Side-chain substitutions in a minibinder against MoaE

The target is molybdenum cofactor biosynthesis protein MoaE from a Candidatus Bathyarchaeota archaeon.

Target sequence: MWDVKIYEGPVDLPIGQVIASVRENPELDEAGCIALYLGIVRGVSEDGREVESFLVEGDRDEVEKLLRHLAARLEGRWGVIDVRIHLVMGRLSVGDPILLVVVAGEYREDVLQAVKDAVDAIKSLKVLRKTEVLRQGE

Starting binder sequence: MIETLEDLVEAGLALAKEEGASDSEILLVLERISDSRDDRDWKITAIFPATGRSFDLYADDDGELHIEEV

Modelled complex:
């Protein structure tokens, strides 16, 4: 099972509802592991400068299609039970959620690899532009 | 009181807010403690890469939350 949702942000992600949906998966009794990754807007850039906001931009329909393909591929490749990807697009403030990935599966190693592959793929997705807007006078 | 898997996940996220407000990435790894279907039979390992700290979270039989740095 897999699902993908894209939000126009800023918005709080419905993490409790996502976990409840995964818990209702008929195959969850076979799961030994669930991993949850949450990415949020950092307040300090890699080079130590203060972040004012974070822009997440792209064609919503194209991004959703690519994420649906990614979720389905990861489920098949790692043999995991459930893959959920929730992405927030728009102009986001420091501390706002950007990305939620939830994976459930029988083995910890497969679950963690699926999460890593999902996050890496999304961070490198060229159709999804990500821009840190730095505070002037840093 | 921890009754559901959602409650346990919310506890892990609450710890993340307390321990790493400046962290940009949070990873919760939930592992089944036993073959029981009880939502309280999961343990969370909360990992905070920015500080290098990690914590185990689980509920006891009374639904009380336990947190231990590992």

All structures and binding outcomes described here are computed predictions, not laboratory measurements.

The first mutant carries S24M and R32Y, and ranks worse than the starting design, which remains the current lead. Binder Ser24 makes a backbone hydrogen bond with target Ile40, while binder Arg32 bonds to the backbone of target Leu28, Ala31 and Gly32. Methionine and tyrosine keep none of these bonds, which probably loosens both ends of the binder's first strand.

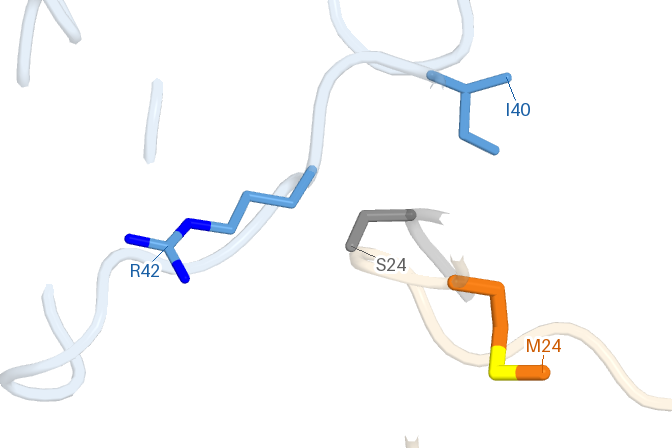
S24M near target Ile40 and Arg42, with the old side chain gray, the new one orange and target residues blue. These views use one predicted model apiece and draw its polar contacts as dashes; some don't hold up in repeat predictions, and the text doesn't count them.

With S24E and V29S, the modelled interaction gets weaker. Binder Glu24 keeps the bond to target Ile40 and adds a salt bridge to target Arg42. In the strand, however, the small, polar Ser29 only grazes target Leu112, where valine rested. The lost hydrophobic contact may outweigh the new charge pair.

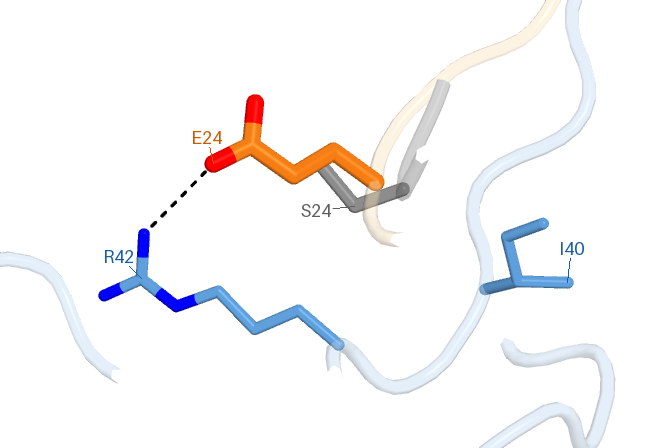
S24E beside target Ile40 and Arg42.

The combination of L5R and L27Q ranks far worse. In the binder's helix, Leu5 lies against target Ile19; arginine gives up that contact and brings a positive charge close to target Arg23. In the strand, Gln27 loses leucine's contact with target Tyr37. Both charge repulsion and poorer nonpolar packing are plausible costs.

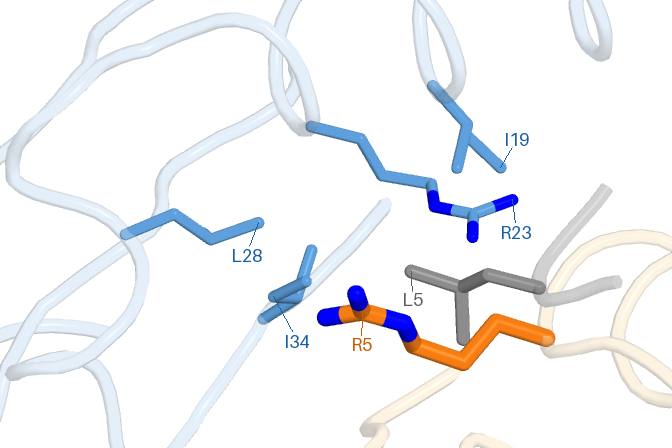
L5R with target Ile19, Arg23, Leu28 and Ile34.

E10R together with R32V weakens the modelled interaction. Binder Glu10 only skims target Gly16, and arginine there finds no lasting partner. Binder Val32 preserves the backbone pairing with target Gly32, but its side chain cannot replace arginine's hydrogen bonds to target Leu28 and Ala31. Binder Leu5 and Val9 also lose contact with target Ile19.

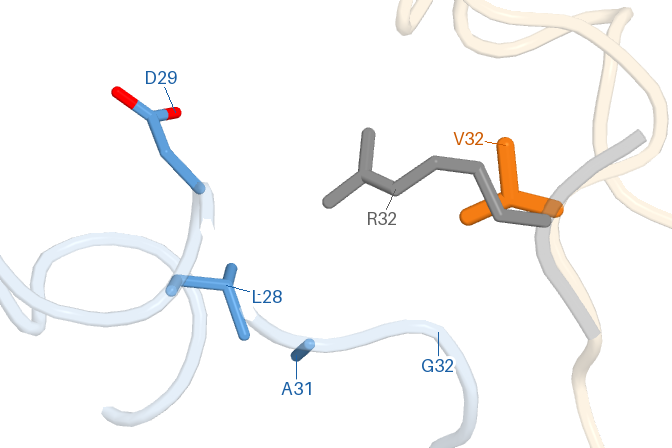
R32V with target Leu28, Asp29, Ala31 and Gly32.

A mutant bearing L27A and L30F ranks much worse. Binder Phe30 makes the same kinds of contact with target Ile34 as leucine did, including the backbone bond. Binder Ala27, though, no longer reaches target Tyr37. That is the clearer loss, although the extra bulk at position 30 could also contribute.

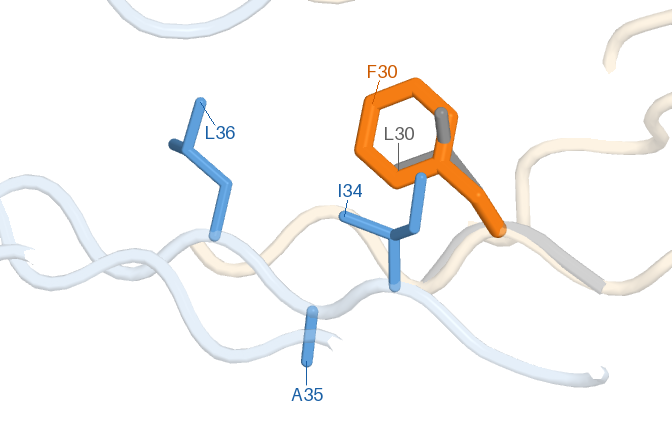
L30F alongside target Ile34, Ala35 and Leu36.

When L5V, E10D, E25L and R37W are combined, the modelled interaction gets far weaker. Binder Glu25 has a hydrogen bond to target Tyr37 and a salt bridge to target Lys123, and leucine can form neither. Binder Trp37 loses arginine's salt bridge to target Asp29, and binder Val5 trades target Ile19 for Arg23. Binder Asp10 has no steady partner. The cost may well be spread over several sites.

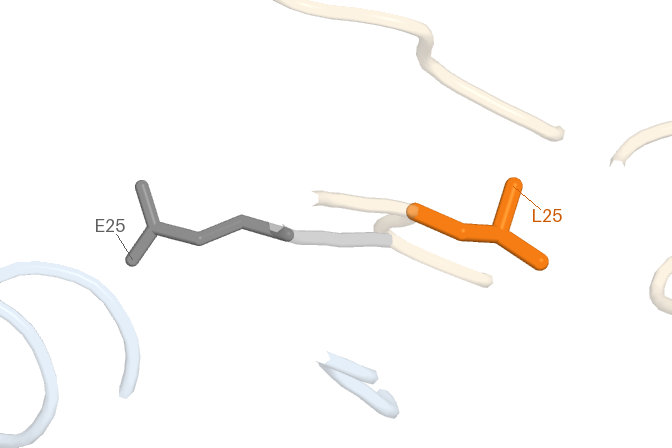
E25L, with the old binder laid onto the new pose and no target residue near enough to draw.

The pair L30A and A50R ranks better, and both are carried forward in the current lead. Binder Ala30 retains the backbone bond and packing with target Ile34, suggesting that a small side chain suffices here. Binder Arg50 only brushes target Arg42, Val44 and Ser45, while binder Leu5 and Glu6 gain packing against target Arg23. The binder may settle more snugly, but neither substitution can be credited alone.

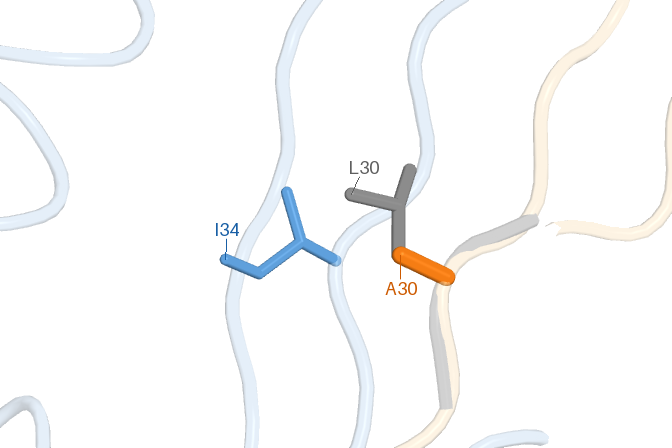
L30A next to target Ile34.

Adding E6P and E25Q leaves the ranking about the same, so neither is kept. Binder Pro6 still meets target Ile19 and Ala20 but lacks the salt bridge to Arg23. Binder Gln25 keeps the hydrogen bond to target Tyr37 but not the salt bridge to Lys123. Both charge pairs appear dispensable, as solvent-exposed ones often are.

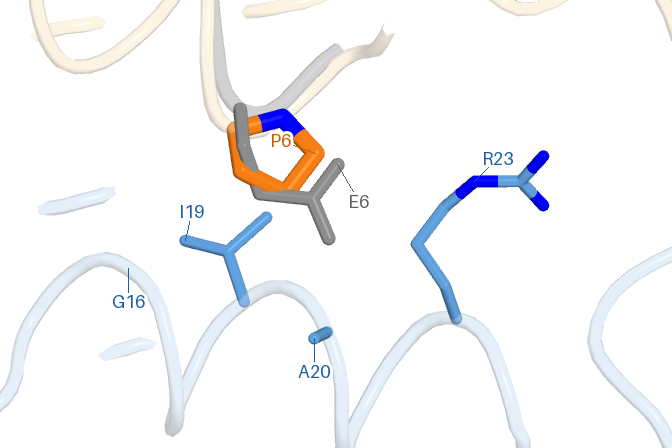
E6P with target Gly16, Ile19, Ala20 and Arg23.

L27Y and A30V make the modelled interaction much weaker. Binder Tyr27 still touches target Tyr37 and also reaches Val115, and binder Val30 keeps its contacts with target Ile34. Binder Trp42 loses target Cys33, but the contacts do not explain so large a drop. Touching more of the target evidently need not mean fitting it better.

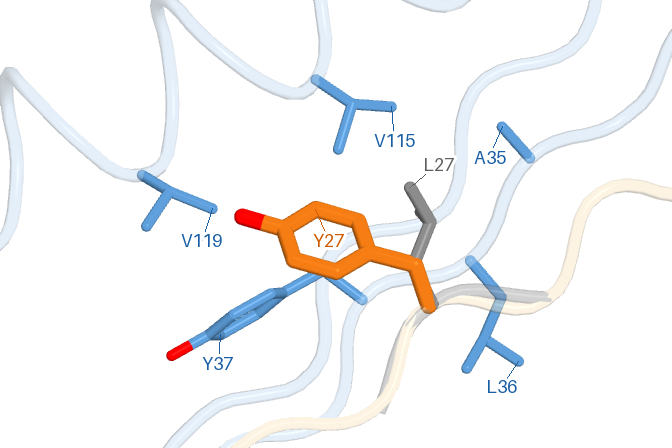
L27Y among target Ala35, Leu36, Tyr37, Val115 and Val119.

The mutant with E6M, E25D, L27K and R32Q ranks far worse. Binder Asp25 preserves glutamate's contacts, but binder Lys27 loses the packing against target Tyr37. Binder Met6 retains only target Gly16, and binder Gln32 only its backbone bond to target Gly32. Among these losses, position 27 stands out: replacing its leucine again accompanies a large decline.

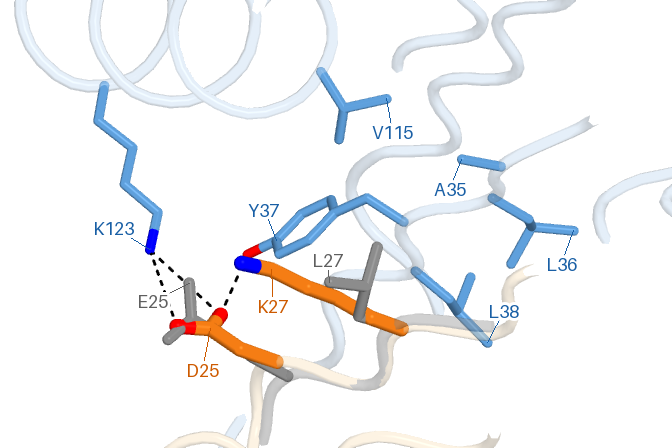
E25D and L27K with target Ala35, Leu36, Tyr37, Leu38, Val115 and Lys123.

With E25Q and R32S, the modelled interaction is essentially unchanged, and the current lead stays. Binder Gln25 rests on target Tyr37 without a hydrogen bond this time, and binder Ser32 keeps only the pairing with target Gly32. Binder Arg40 takes over the bonds to the backbone of target Leu28 and Ala31, which may explain why losing Arg32 is tolerated here.

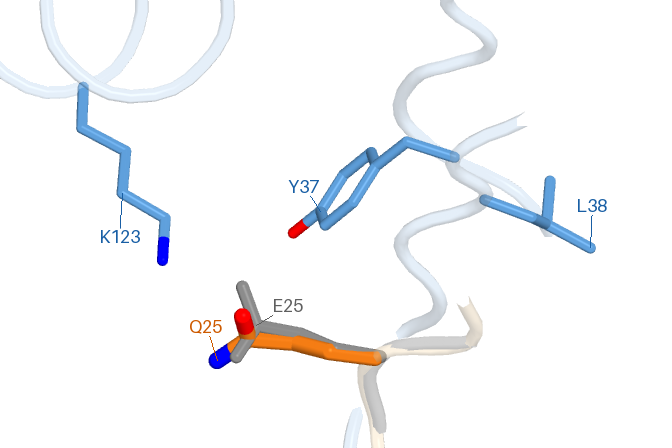
E25Q near target Tyr37, Leu38 and Lys123.

S24M paired with V29Y ranks worse. Binder Met24 holds on to serine's contacts in this mutant, and binder Tyr29 extends beyond target Leu112 to Cys33 and Arg108. Nearby, binder Leu27 and Ala30 lose their packing against target Tyr37 and Ile34, respectively. The large ring may disturb how the rest of the strand sits.

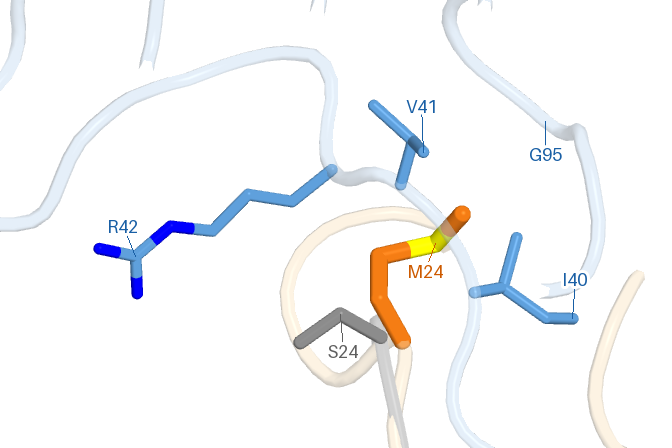
S24M with target Ile40, Val41, Arg42 and Gly95.

Introducing S24D, E25D, L28S and R37D greatly weakens the modelled interaction. Binder Asp37 faces target Asp29, turning a salt bridge into a likely repulsion, and binder Asp24 loses the backbone bond to target Ile40. Binder Ser28 still pairs with target Leu36 but offers less nonpolar surface. New bonds from binder Asp25 and Asp23 to the backbone of target Ile40 and Gly43 apparently cannot compensate.

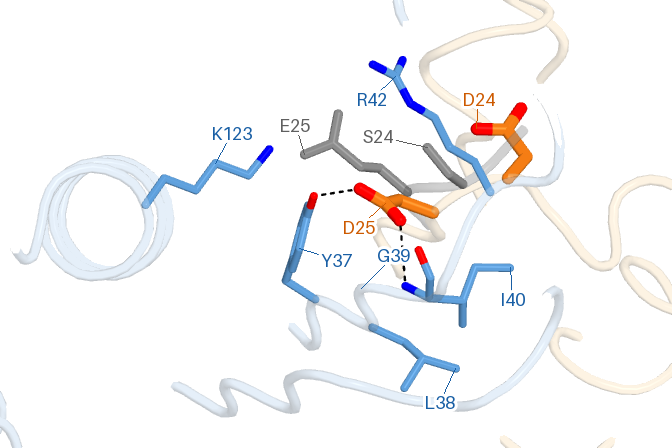
E25D and S24D with target Tyr37, Leu38, Gly39, Ile40, Arg42 and Lys123.

The mutant carrying S34N and R37K ranks better and becomes the current lead. Binder Lys37 stays against target Asp29, hydrogen bonding to its backbone where arginine made a salt bridge. That geometry may suit the loop better. Binder position 34 makes no lasting target contact before or after, although asparagine could help indirectly by shaping the loop.

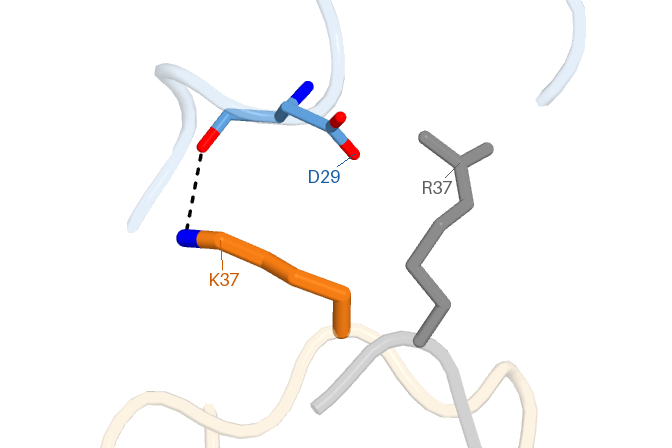
R37K beside target Asp29.

After L5M and K37R, the modelled interaction is far weaker. Binder Met5 stays against target Arg23 but exchanges Ile19 for Ile34. Binder Arg37 recovers the salt bridge with target Asp29 and gives up the backbone bond. This fits a preference for lysine, but the lost Ile19 contact is an equally plausible cause.

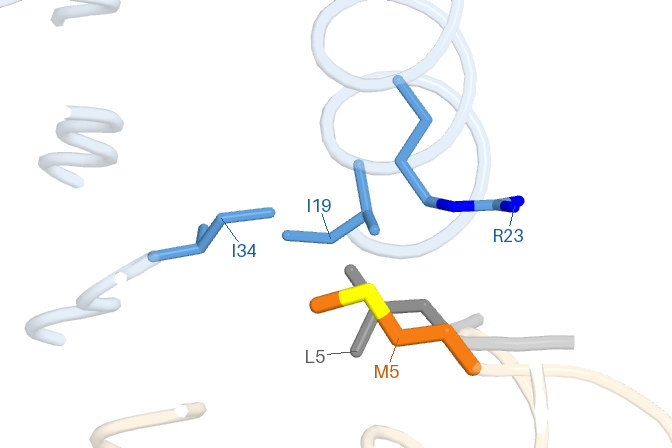
L5M with target Ile19, Arg23 and Ile34.

Together, E10D, S24G, A30L and K37G rank worse. Binder Gly37 loses target Asp29 altogether, and binder Gly24 keeps its bond to target Ile40 but no longer rests against Arg42. Glycines may also make both loops more flexible. Contacts at binder positions 10 and 30 are unchanged, yet binder Leu5 and Val9 come away from target Ile19.

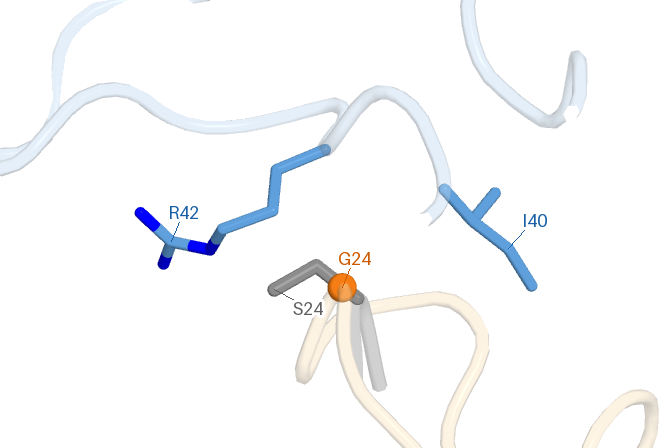
S24G near target Ile40 and Arg42.

S24F with W42L gives a weaker modelled interaction. Binder Phe24 keeps serine's contacts and adds packing against target Ile40. Binder Trp42 reaches from the second strand to target Cys33 and Ile34, whereas the smaller leucine makes no steady contact. Losing the broad indole ring seems the likelier cause.

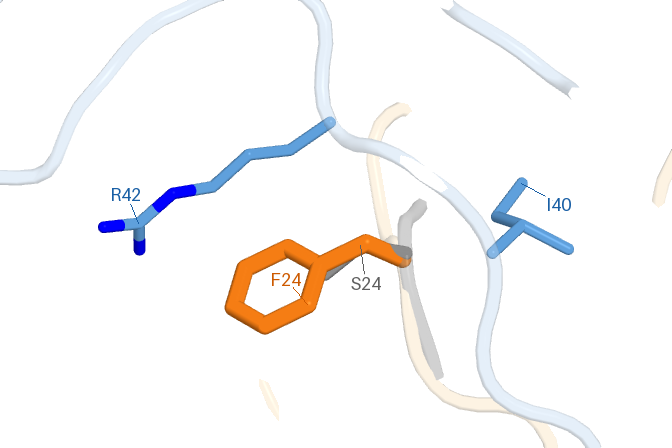
S24F with target Ile40 and Arg42.

With L5F, A14S, E25D and V29I, the modelled interaction gets stronger, and all four enter the current lead. Binder Phe5 reaches target Ile34 while keeping Ile19 and Arg23. Binder Asp25 stays bonded to target Tyr37 and trades the Lys123 salt bridge for a bond to the backbone of target Ile40, as binder Asp23 engages target Arg42 and Gly43. Binder Ile29 maintains contact with target Leu112, and binder Ser14 has no steady partner. The gain could come from fuller packing, the new loop contacts or both.

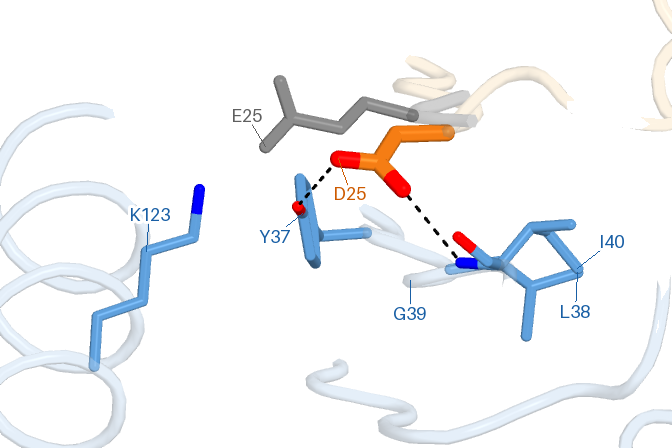
E25D with target Tyr37, Leu38, Gly39, Ile40 and Lys123.

A mutant combining D25A and R32K ranks worse. Binder Ala25 still touches target Tyr37 but loses the hydrogen bonds to it and to Ile40. Binder Lys32 remains paired with target Gly32 but loses the bonds to target Leu28 and Ala31. Keeping the positive charge apparently does not reproduce the reach and hydrogen bonding of arginine's guanidinium group.

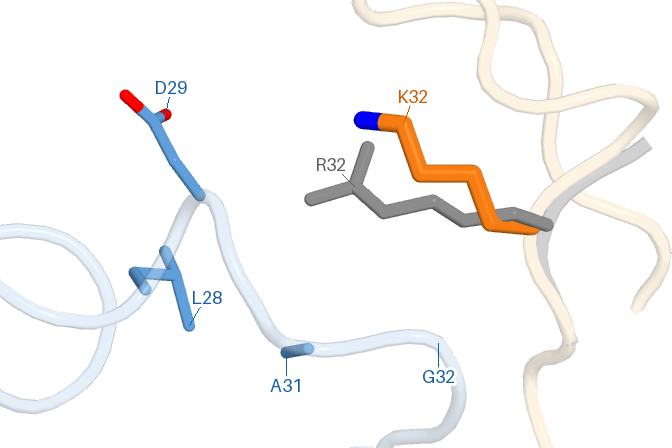
R32K with target Leu28, Asp29, Ala31 and Gly32.

The best design overall carries L5F, A14S, E25D, V29I, L30A, S34N, R37K and A50R. It ranks far better than the start, and its interface is predicted with confidence.

Final binder sequence: MIETFEDLVEAGLSLAKEEGASDSDILLIAERINDSKDDRDWKITAIFPRTGRSFDLYADDDGELHIEEV

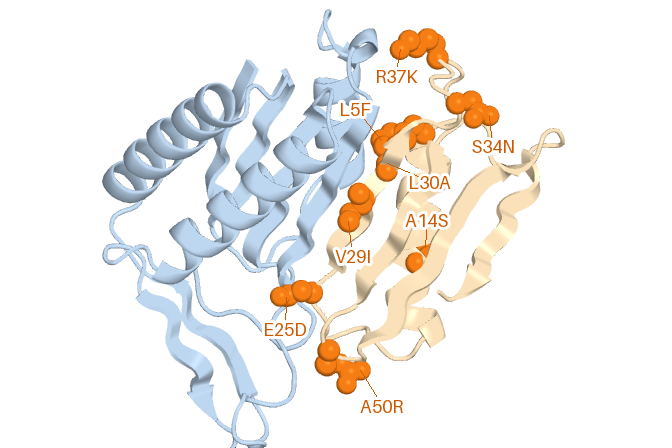
The whole final complex, with the target pale blue, the binder pale orange and side chains that differ from the start as orange spheres.

Against this target, the predictions favor a binder strand whose positions 26, 28, 30 and 32 pair with the backbone of target Leu38, Leu36, Ile34 and Gly32. Side-chain preferences are inferences, because every mutant combines substitutions. Along the strand, they point to leucine at 27 against target Tyr37, valine or isoleucine at 29 against target Leu112, and a small alanine at 30. Binder Glu31, never varied, forms a salt bridge with target Arg108, and an arginine such as binder Arg32 can reach the backbone of target Leu28 and Ala31.

Around the strand, the predictions favor a large nonpolar residue at binder position 5 that keeps target Ile19 covered, as phenylalanine does, and tryptophan at 42 against target Cys33 and Ile34. In the binder's loops, they favor a polar residue such as aspartate at 25 beside target Tyr37, and lysine at 37 beside target Asp29. They argue against replacing binder Leu27, enlarging position 30, or putting serine or tyrosine at 29, and no mutant replacing binder Ser24 helps. Positive charge beside target Arg23 and negative charge beside target Asp29 are likewise disfavored.